Worked mutants of a helical minibinder against the zinc finger CGNR domain-containing protein of Nocardiopsis

The target, the zinc finger CGNR domain-containing protein: MTSDLSAEDLLRAALALVATRPVGAWPEELDSLDRLEELVPGTAPRARHGAATDLAEVRGLRDRLAPLVLDPDPGSAPAALSALAREFDLAPVVDSVGGPVRHVSPDPRTVARVAEALVPGVMSAWASGLMPRVRTCGADDCDTPFLDRSSRANRHYCSDRCSTRVRVRRHRTRSSPA

The starting binder, a minibinder of three helices: MSLEEYRLRYRRRRAAMEELMQNPSFREKFERYRRKRENGEATEEDQREFEELKGEFIRAVKKRANR

Modelled complex:
């Protein structure tokens, strides 16, 4: 299987999408379809009509996915995730003998393309026991959720950028001029 | 995490932002960046300044989480 996205890859994509949410008055960060394609590849619109509507619908899905990937409640999350699968009428398909299973929706909207990837991806991530590895960045100026993919389950920062920034700040406070 | 805890995270962040927006310096920088971004005029320097504002916001959120 040369093009399968792993449960880890799809959970990482879902977390990245969730991180675009406005919180309180903080601005919306999912502000273009190009940004969406970066986060969840293969969802680029075939036509540019209705970009604002497309983004609003994906933001709605994002907001429903957020509690399902950040800290799913055992009592309510399974029904919520199952409801998403039914609402998009997701069906498994195969294109060839020995090929991968993918999920499709008859819904023509961009949000359905995102749901085809992320709803089954979150289901797979749950089944794979990945949820204990979902963490919040440890930098005092960042709270981005991320998937700890390290072998020792000891990653503290959401990105190399945050890790590097902390290390550079420590170095500069000891010895370097500005 | 329950739906209630999820909603608490949102309220906490909103409260932190409301408090920061009472600071005229923070508010002016935040609103200036928002206007530049809406107009497609934001520069790399503007982006760096905005990241500093985001850091200030997150620190405020984390302080409120400690009660």
């Amino acid at each position: 299987m040369t093009s399968d996205l792993s449960a880890e890859d799809l959970l990482r994509a879902a977390l990245a999408l969730v991180a675009t949410r406005p919180v309180g008055a903080w601005p919306e960060e999912l502000d273009s379809l190009d940004r969406l394609e970066e986060l969840v590849p293969g969802t680029a619109p075939r036509a540019r009509h209705g970009a604002a509507t497309d983004l609003a619908e994906v933001r709605g899905l994002r907001d429903r996915l957020a509690p399902l990937v950040l800290d799913p409640d055992p009592g309510s999350a399974p029904a919520a995730l199952s409801a998403l699968a039914r609402e998009f009428d997701l069906a498994p398909v195969v294109d060839s003998v020995g090929g991968p299973v993918r999920h499709v929706s008859p819904d023509p909207r961009t949000v359905a393309r995102v749901a085809e990837a992320l709803v089954p991806g979150v289901m797979s991530a749950w089944a794979s026991g990945l949820m204990p590895r979902v963490r919040t960045c440890g930098a005092d100026d960042c709270d981005t959720p991320f998937l700890d993919r390290s072998s020792r389950a000891n990653r503290h920062y959401c990105s190399d950028r945050c890790s590097t920034r902390v290390r550079v700040r420590r170095h500069r406070t000891r010895s370097s001029p500005a | 995490m329950s739906l209630e805890e999820y909603r608490l995270r949102y309220r906490r962040r909103r409260a932190a932002m409301e408090e920061l927006m009472q600071n005229p310096s923070f508010r002016e920088k935040f609103e200036r960046y928002r206007r530049k971004r809406e107009n497609g005029e934001a520069t790399e320097e503007d982006q760096r300044e905005f990241e500093e504002l985001k850091g200030e916001f997150i620190r405020a959120v984390k302080k409120r989480a400690n009660r």

Every structure and every outcome here comes from computation; nothing has been measured at the bench, so whether any of these designs really binds is unknown.

The target site has three parts. In the middle is a mostly hydrophobic loop with Val23, Ala25, Trp26 and Pro27, flanked by Arg21 and Glu29. To one side are Asp71 and Asp73, near helix residues such as Pro67 and Leu70. To the other is a loop running from Cys137 to Asp143, rich in aspartate.

The starting binder meets the middle with Tyr10 and Met17 of helix 1, Phe30 and Arg34 of helix 2, and Phe50, Lys54 and Phe57 of helix 3. Its Met1 and Glu5 lie near the target's Asp71, and Tyr6 hydrogen-bonds to Arg21. Its Arg13 pairs with Asp143, while Ile58, Arg59 and Lys62 cover the aspartate-rich loop. Each mutant below is compared with the running best, which at the outset is this starting design.

What happens when glycine goes in place of Arg37 and alanine in place of Leu53? The pair is predicted to be advantageous and becomes the running best. Arg37, on helix 2, formed a salt bridge with the target's Asp31, and Gly37 touches nothing steadily. Position 53, on helix 3, only grazes Trp26 before and after. Elsewhere the binder's Arg59 gains a salt bridge with Asp140, while Met1 leaves Asp71 and Tyr6 loses its bond to Arg21. These mixed changes don't explain the gain, and the two replacements can't be separated.

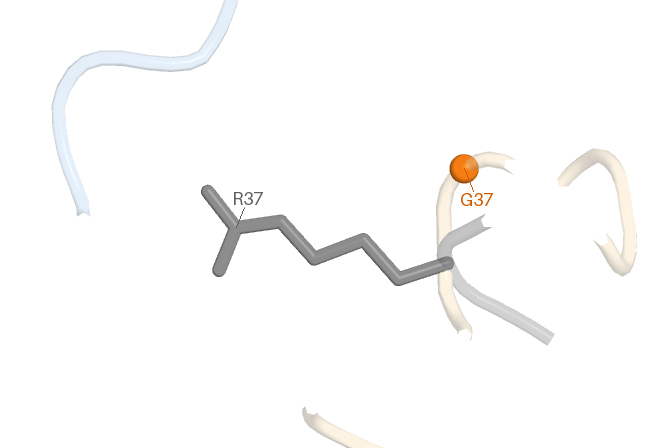
Glycine in place of Arg37, with the old side chain in gray and the new residue in orange; no target residue is close enough to be drawn. Throughout, dashed lines are the polar contacts of just the one model drawn; the text follows the consensus of the predictions, so the two can differ.

Helix 2 also carries Phe30, which lies against the target's Trp26 and Pro27. Does leucine in place of Phe30 help or hurt? It outperforms the running best in silico and is carried forward. Leu30 keeps Trp26 but gives up Pro27, and the whole binder shifts. Leu3 now reaches Pro74, and Tyr6 bonds to the backbone of Leu70 and touches Val134, while Tyr10, Arg13 and Met17 each lose a contact. A smaller hydrophobic side chain may let the binder settle differently, though that is only an inference.

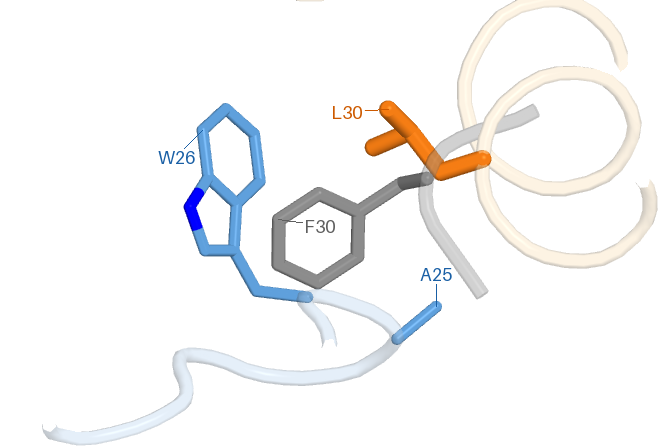
Leucine in place of Phe30, beside the target's Ala25 and Trp26.

Consider three replacements at once: glutamine in place of Tyr6, lysine in place of Glu18 and threonine in place of Lys54. Can the interface absorb them? Predicted affinity falls sharply, and the running best stays. Tyr6 had bonded to the backbone of Leu70 and rested on Val134 and Arg135; Lys54 had lain along Trp26 and paired with Glu29; Glu18 had no steady contact. The mutant's placement is too uncertain for its new contacts to be read. Losing an aromatic ring and a positive charge could both plausibly cost something, but the mutant doesn't show which replacement is to blame.

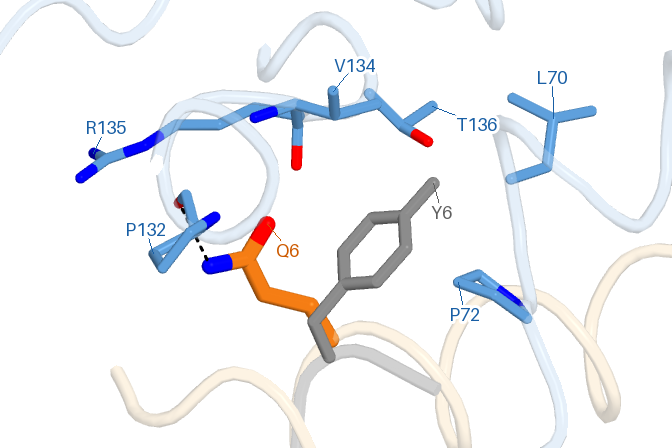
Glutamine in place of Tyr6, near the target's Leu70, Pro72, Pro132, Val134, Arg135 and Thr136.

Phe57, on helix 3, sits against the target's Trp26. Would the larger ring of tryptophan in place of Phe57 serve better? This replacement is predicted to be severely damaging, and it is not kept. Trp57 touches Val23 instead of Trp26, and at the far end of the interface Leu3 loses Pro74 while Arg7 loses Pro72 and Asp73. A likely reading is that the bulkier ring doesn't fit the space that phenylalanine fills in this design.

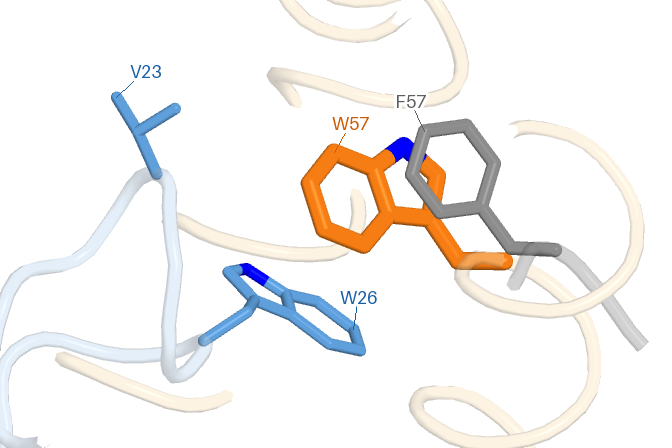
Tryptophan in place of Phe57, with the target's Val23 and Trp26.

In the running best, Leu3 of the binder's opening loop rests on the target's Pro72 and Pro74. What does serine in place of Leu3 do there? It underperforms in silico, and leucine stays. Ser3 only grazes Pro132, and the neighboring Arg7 loses its bond to the backbone of Pro72 along with its contacts to Pro72 and Asp73. Serine is small and polar, so it probably makes a poor substitute for leucine against two prolines.

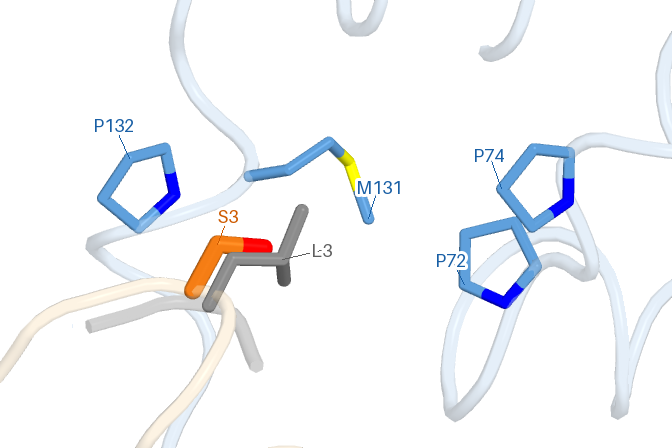
Serine in place of Leu3, near the target's Pro72, Pro74, Met131 and Pro132.

Now pair lysine in place of Arg34 with tryptophan in place of Phe57. Does the milder change on helix 2 rescue the larger one on helix 3? Binding is predicted to weaken greatly, and neither replacement is adopted. Arg34 had lain against Pro27 and Phe57 against Trp26, but the model gives no dependable placement for the mutant. Trp57 alone already fared as badly in this design, so the result says little about Lys34.

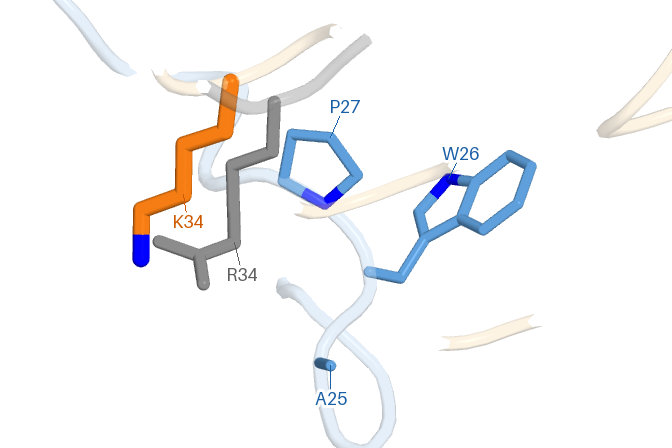
Lysine in place of Arg34, near the target's Ala25, Trp26 and Pro27.

Lys54 does two jobs: its chain lies along the target's Trp26 and its charge pairs with Glu29. Can arginine in place of Lys54 do both? It is predicted to be tolerated, neither better nor worse to any clear degree, and the running best keeps lysine. Arg54 makes the same two contacts. Both side chains are long and positively charged, which plausibly explains the tie.

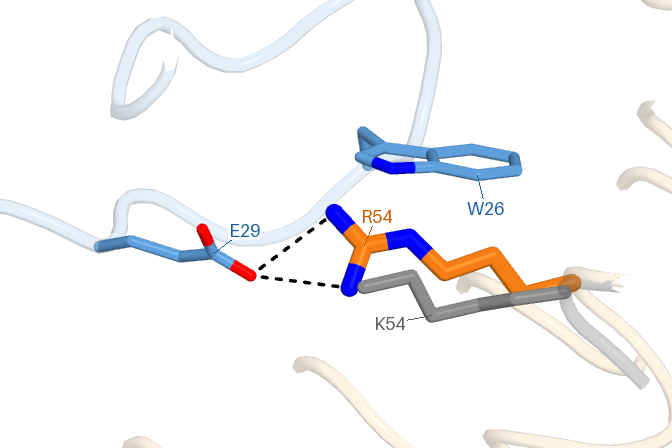
Arginine in place of Lys54, beside the target's Trp26 and Glu29.

Take three replacements together: serine in place of Met1, tryptophan in place of Phe57 and alanine in place of Ile58. How does this set compare? It is predicted to strengthen binding, and all three are carried forward. Trp57 now touches both Val23 and Trp26. Ala58 gives up Trp26 but keeps Asp141, Cys142 and Asp143; position 1 has no steady contact either way. The binder shifts, so Arg9 bonds to Thr136, while Leu3 leaves Pro74 and Tyr6 loses Leu70 and Arg135. Trimming isoleucine to alanine may make room for the neighboring tryptophan, but serine at position 1 came along too, so the credit remains shared.

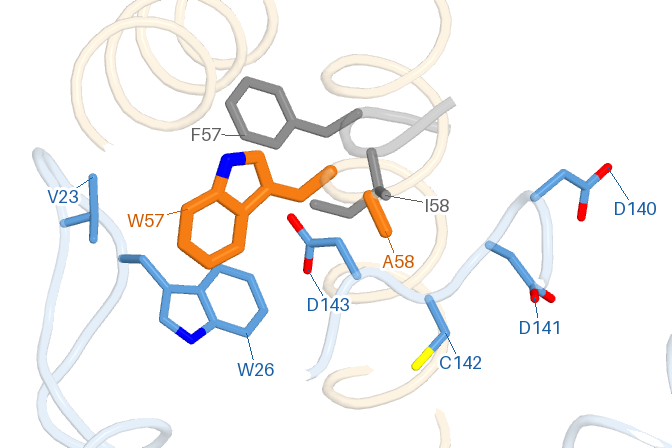
Alanine in place of Ile58 and tryptophan in place of Phe57, with the target's Val23, Trp26, Asp140, Asp141, Cys142 and Asp143.

Arg13 of helix 1 touches the target's Val23 and forms a salt bridge with Asp143, whereas Phe26 of helix 2 only grazes Trp26. What follows from glycine in place of Arg13 and tyrosine in place of Phe26? The double mutant is predicted to be severely damaging, and the running best is unchanged. Its placement is unreliable, so no new contacts can be read. Glycine can't supply the charge that faced Asp143, which is a plausible cause, but the change at Phe26 isn't ruled out.

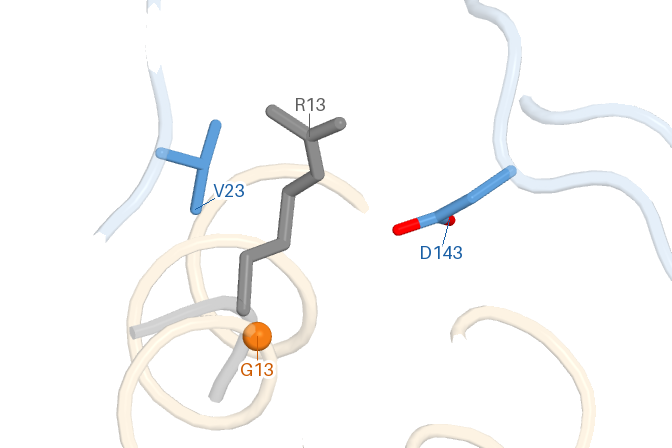
Glycine in place of Arg13, near the target's Val23 and Asp143.

On helix 3, Lys62 hydrogen-bonds to the backbone of the target's Cys137, Ala139 and Cys142 and lies against Asp140 and Asp143. Could tyrosine in place of Lys62 hold the same spot? Predicted affinity falls steeply, and lysine remains. The model doesn't place this mutant dependably. As it is a single replacement, the loss belongs to position 62, and the likeliest reason is that tyrosine brings no positive charge to an acidic loop.

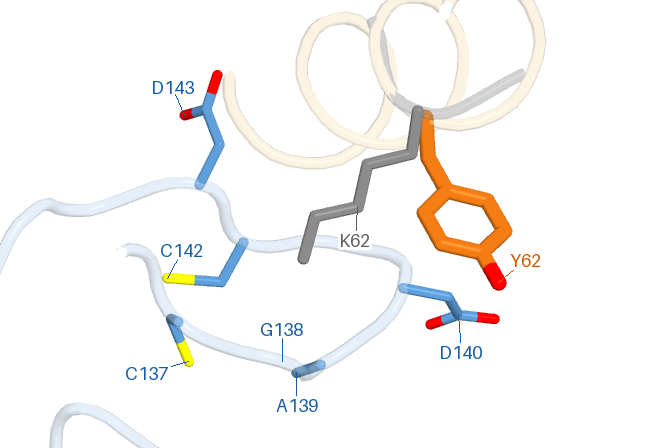
Tyrosine in place of Lys62, near the target's Cys137, Gly138, Ala139, Asp140, Cys142 and Asp143.

Since the shift of the binder, Arg34 has no steady contact. Does phenylalanine in place of Arg34 make better use of the position? It underperforms by a wide margin in silico and is set aside. Phe34 does gain a contact with the target's Pro27, but the binder's Phe50 loses its own contact with that same proline. The bulky new ring may simply compete with Phe50, so an added contact need not be a net gain.

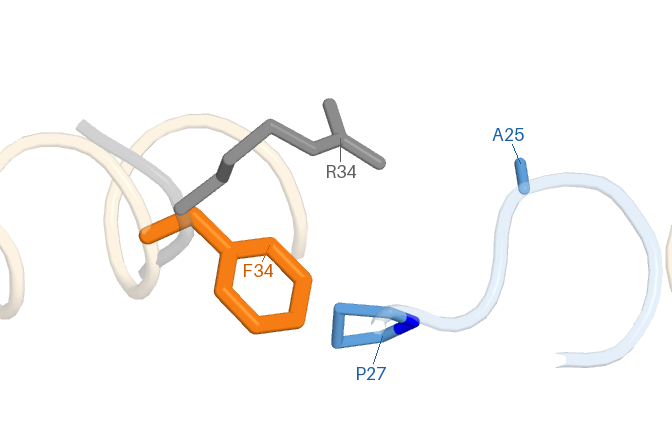
Phenylalanine in place of Arg34, near the target's Ala25 and Pro27.

What if serine goes in place of Leu3 and lysine in place of Arg34, now that the binder sits differently? The pair is predicted to be advantageous, and both replacements join the running best. Position 3 now lies by the target's Asp73, and serine touches it just as leucine did. Position 34 has no steady contact before or after, and Arg9 loses its bond to Thr136. Contacts alone don't account for the gain. A polar serine may suit an acidic neighbor better than leucine does, whereas earlier this position faced prolines.

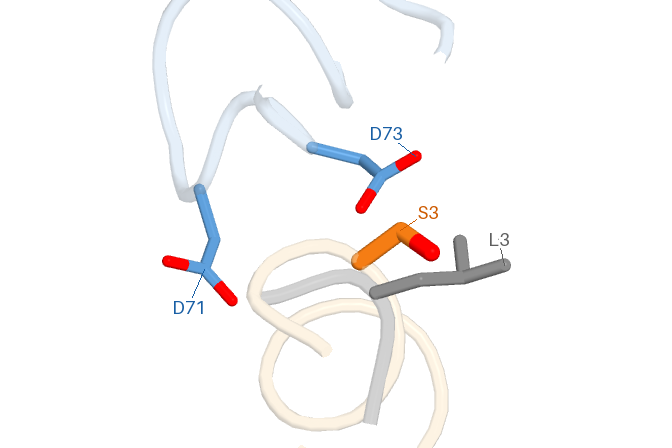
Serine in place of Leu3, near the target's Asp71 and Asp73.

Position 53 has been alanine since the change made alongside Gly37. What does leucine in place of Ala53 do in the present design? It outperforms the running best and is carried forward. Both side chains rest on the target's Trp26, but leucine offers more hydrophobic surface, a reasonable explanation for the gain. Nearby, Lys34 now bonds to the backbone of Ala25, and Leu30 trades Pro27 for Ala25.

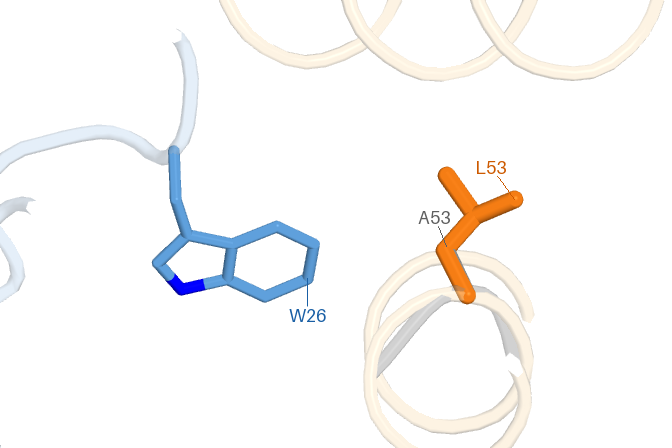
Leucine in place of Ala53, beside the target's Trp26.

With helix 3 now altered around it, does arginine in place of Lys54 behave any differently? It is predicted to be tolerated, with no clear change, so lysine stays. Arg54 keeps the contact with the target's Trp26 and the salt bridge with Glu29. The new surroundings don't seem to alter the likeness of these two long, positive side chains.

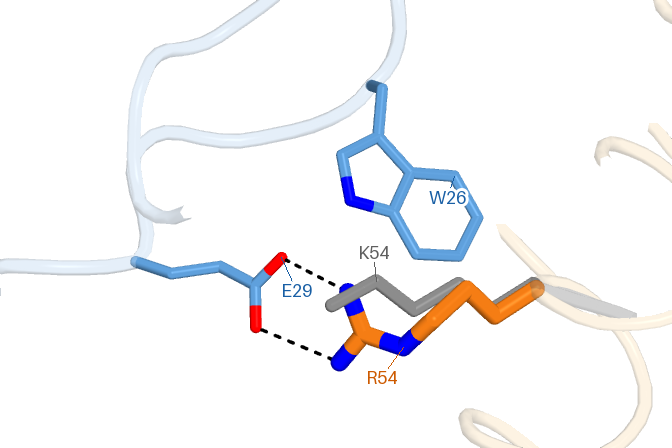
Arginine in place of Lys54 in the updated design, with the target's Trp26 and Glu29.

Met17, on helix 1, touches the target's Ala25 and Trp26. Is the shorter valine in place of Met17 enough? Predicted affinity stays about level, and methionine is retained. Val17 keeps Trp26 but loses Ala25; Leu30 moves from Ala25 to Pro27, and Arg59 loses its salt bridge with Asp140. Valine is still hydrophobic, which may be all that Trp26 needs here.

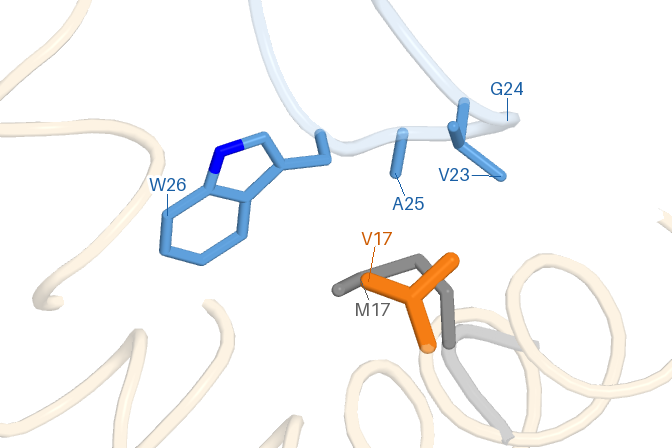
Valine in place of Met17, near the target's Val23, Gly24, Ala25 and Trp26.

In the running best, the backbone of Ser1 bonds to the target's Ser76, and the side chain of Ser3 bonds to Asp71, including its backbone, and touches Asp73. What if methionine goes in place of Ser1 and leucine in place of Ser3? The double mutant is predicted to weaken binding, and both serines stay. Met1 only grazes Val134 and Thr136, Leu3 keeps just a touch on Asp71, and Tyr6 loses Arg21, Ala66 and Pro67. Leucine can't hydrogen-bond through its side chain, a likely part of the loss, though the two replacements aren't separated.

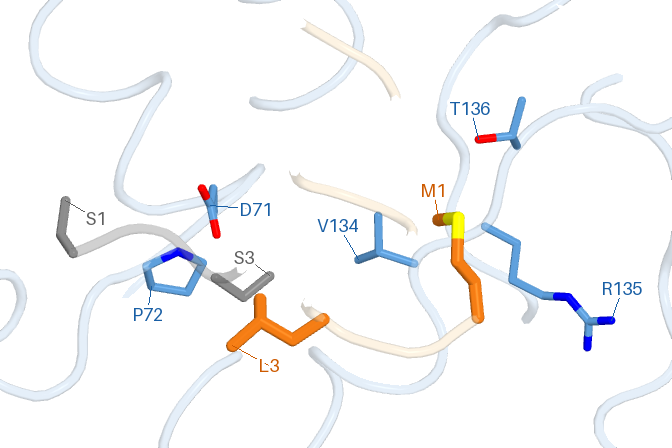
Leucine in place of Ser3 and methionine in place of Ser1, near the target's Asp71, Pro72, Val134, Arg135 and Thr136.

Gly37 has no steady contact with the target. Would lysine in place of Gly37 profit from the nearby Asp31? It is predicted to be neutral, and glycine is kept. Lys37 does form a salt bridge with Asp31, yet the prediction hardly moves. This pairing of opposite charges seems to add little, perhaps because it lies at the margin of the site.

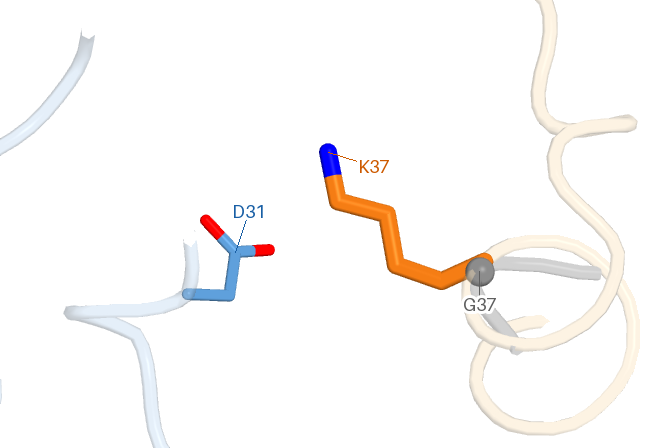
Lysine in place of Gly37, near the target's Asp31.

The overall best is therefore the design that regained Leu53. It differs from the start by Ser1, Ser3, Leu30, Lys34, Gly37, Trp57 and Ala58, and is predicted to be far better than the starting design: SSSEEYRLRYRRRRAAMEELMQNPSFREKLERYKRKGENGEATEEDQREFEELKGEWARAVKKRANR

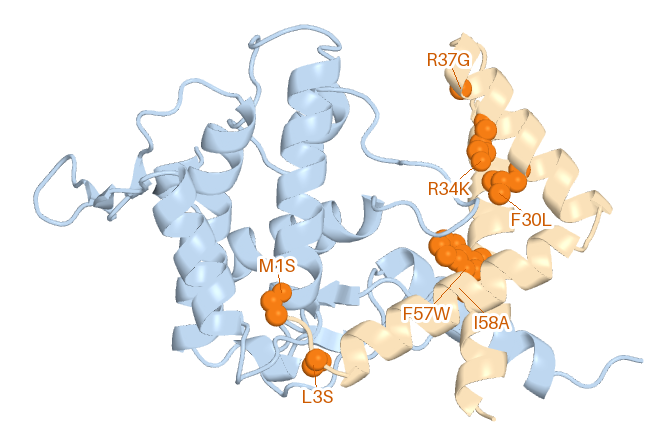
The whole final complex, with the target in pale blue, the binder in pale orange and the side chains that differ from the start as orange spheres.

What does this target want from a binder? Around its Trp26, the predictions favor hydrophobic side chains of fitting size: leucine at 30 and 53, phenylalanine at 50, and methionine or valine at 17. Tryptophan at 57 is favored only in the company of Ala58 and Ser1; in place of Phe57 without them, it is predicted to be damaging. Position 54 calls for a long positive side chain, lysine or arginine, to lie along Trp26 and meet Glu29.

Toward the aspartate-rich loop, the predictions favor keeping Lys62, and tyrosine there is best avoided. Arg13, facing Asp143, also looks worth keeping, though its loss was tested only beside another change. By Asp71 and Asp73, serine at 3 is favored once the binder has settled into its later position, but not where that residue faces prolines. Tyr6 probably matters too, again with the doubt of a combined test. At 34, lysine fits the best design and phenylalanine is to be avoided, while a charge at 37 appears optional. Above all, the predictions favor judging a side chain together with its neighbors, since a new contact can cost an old one.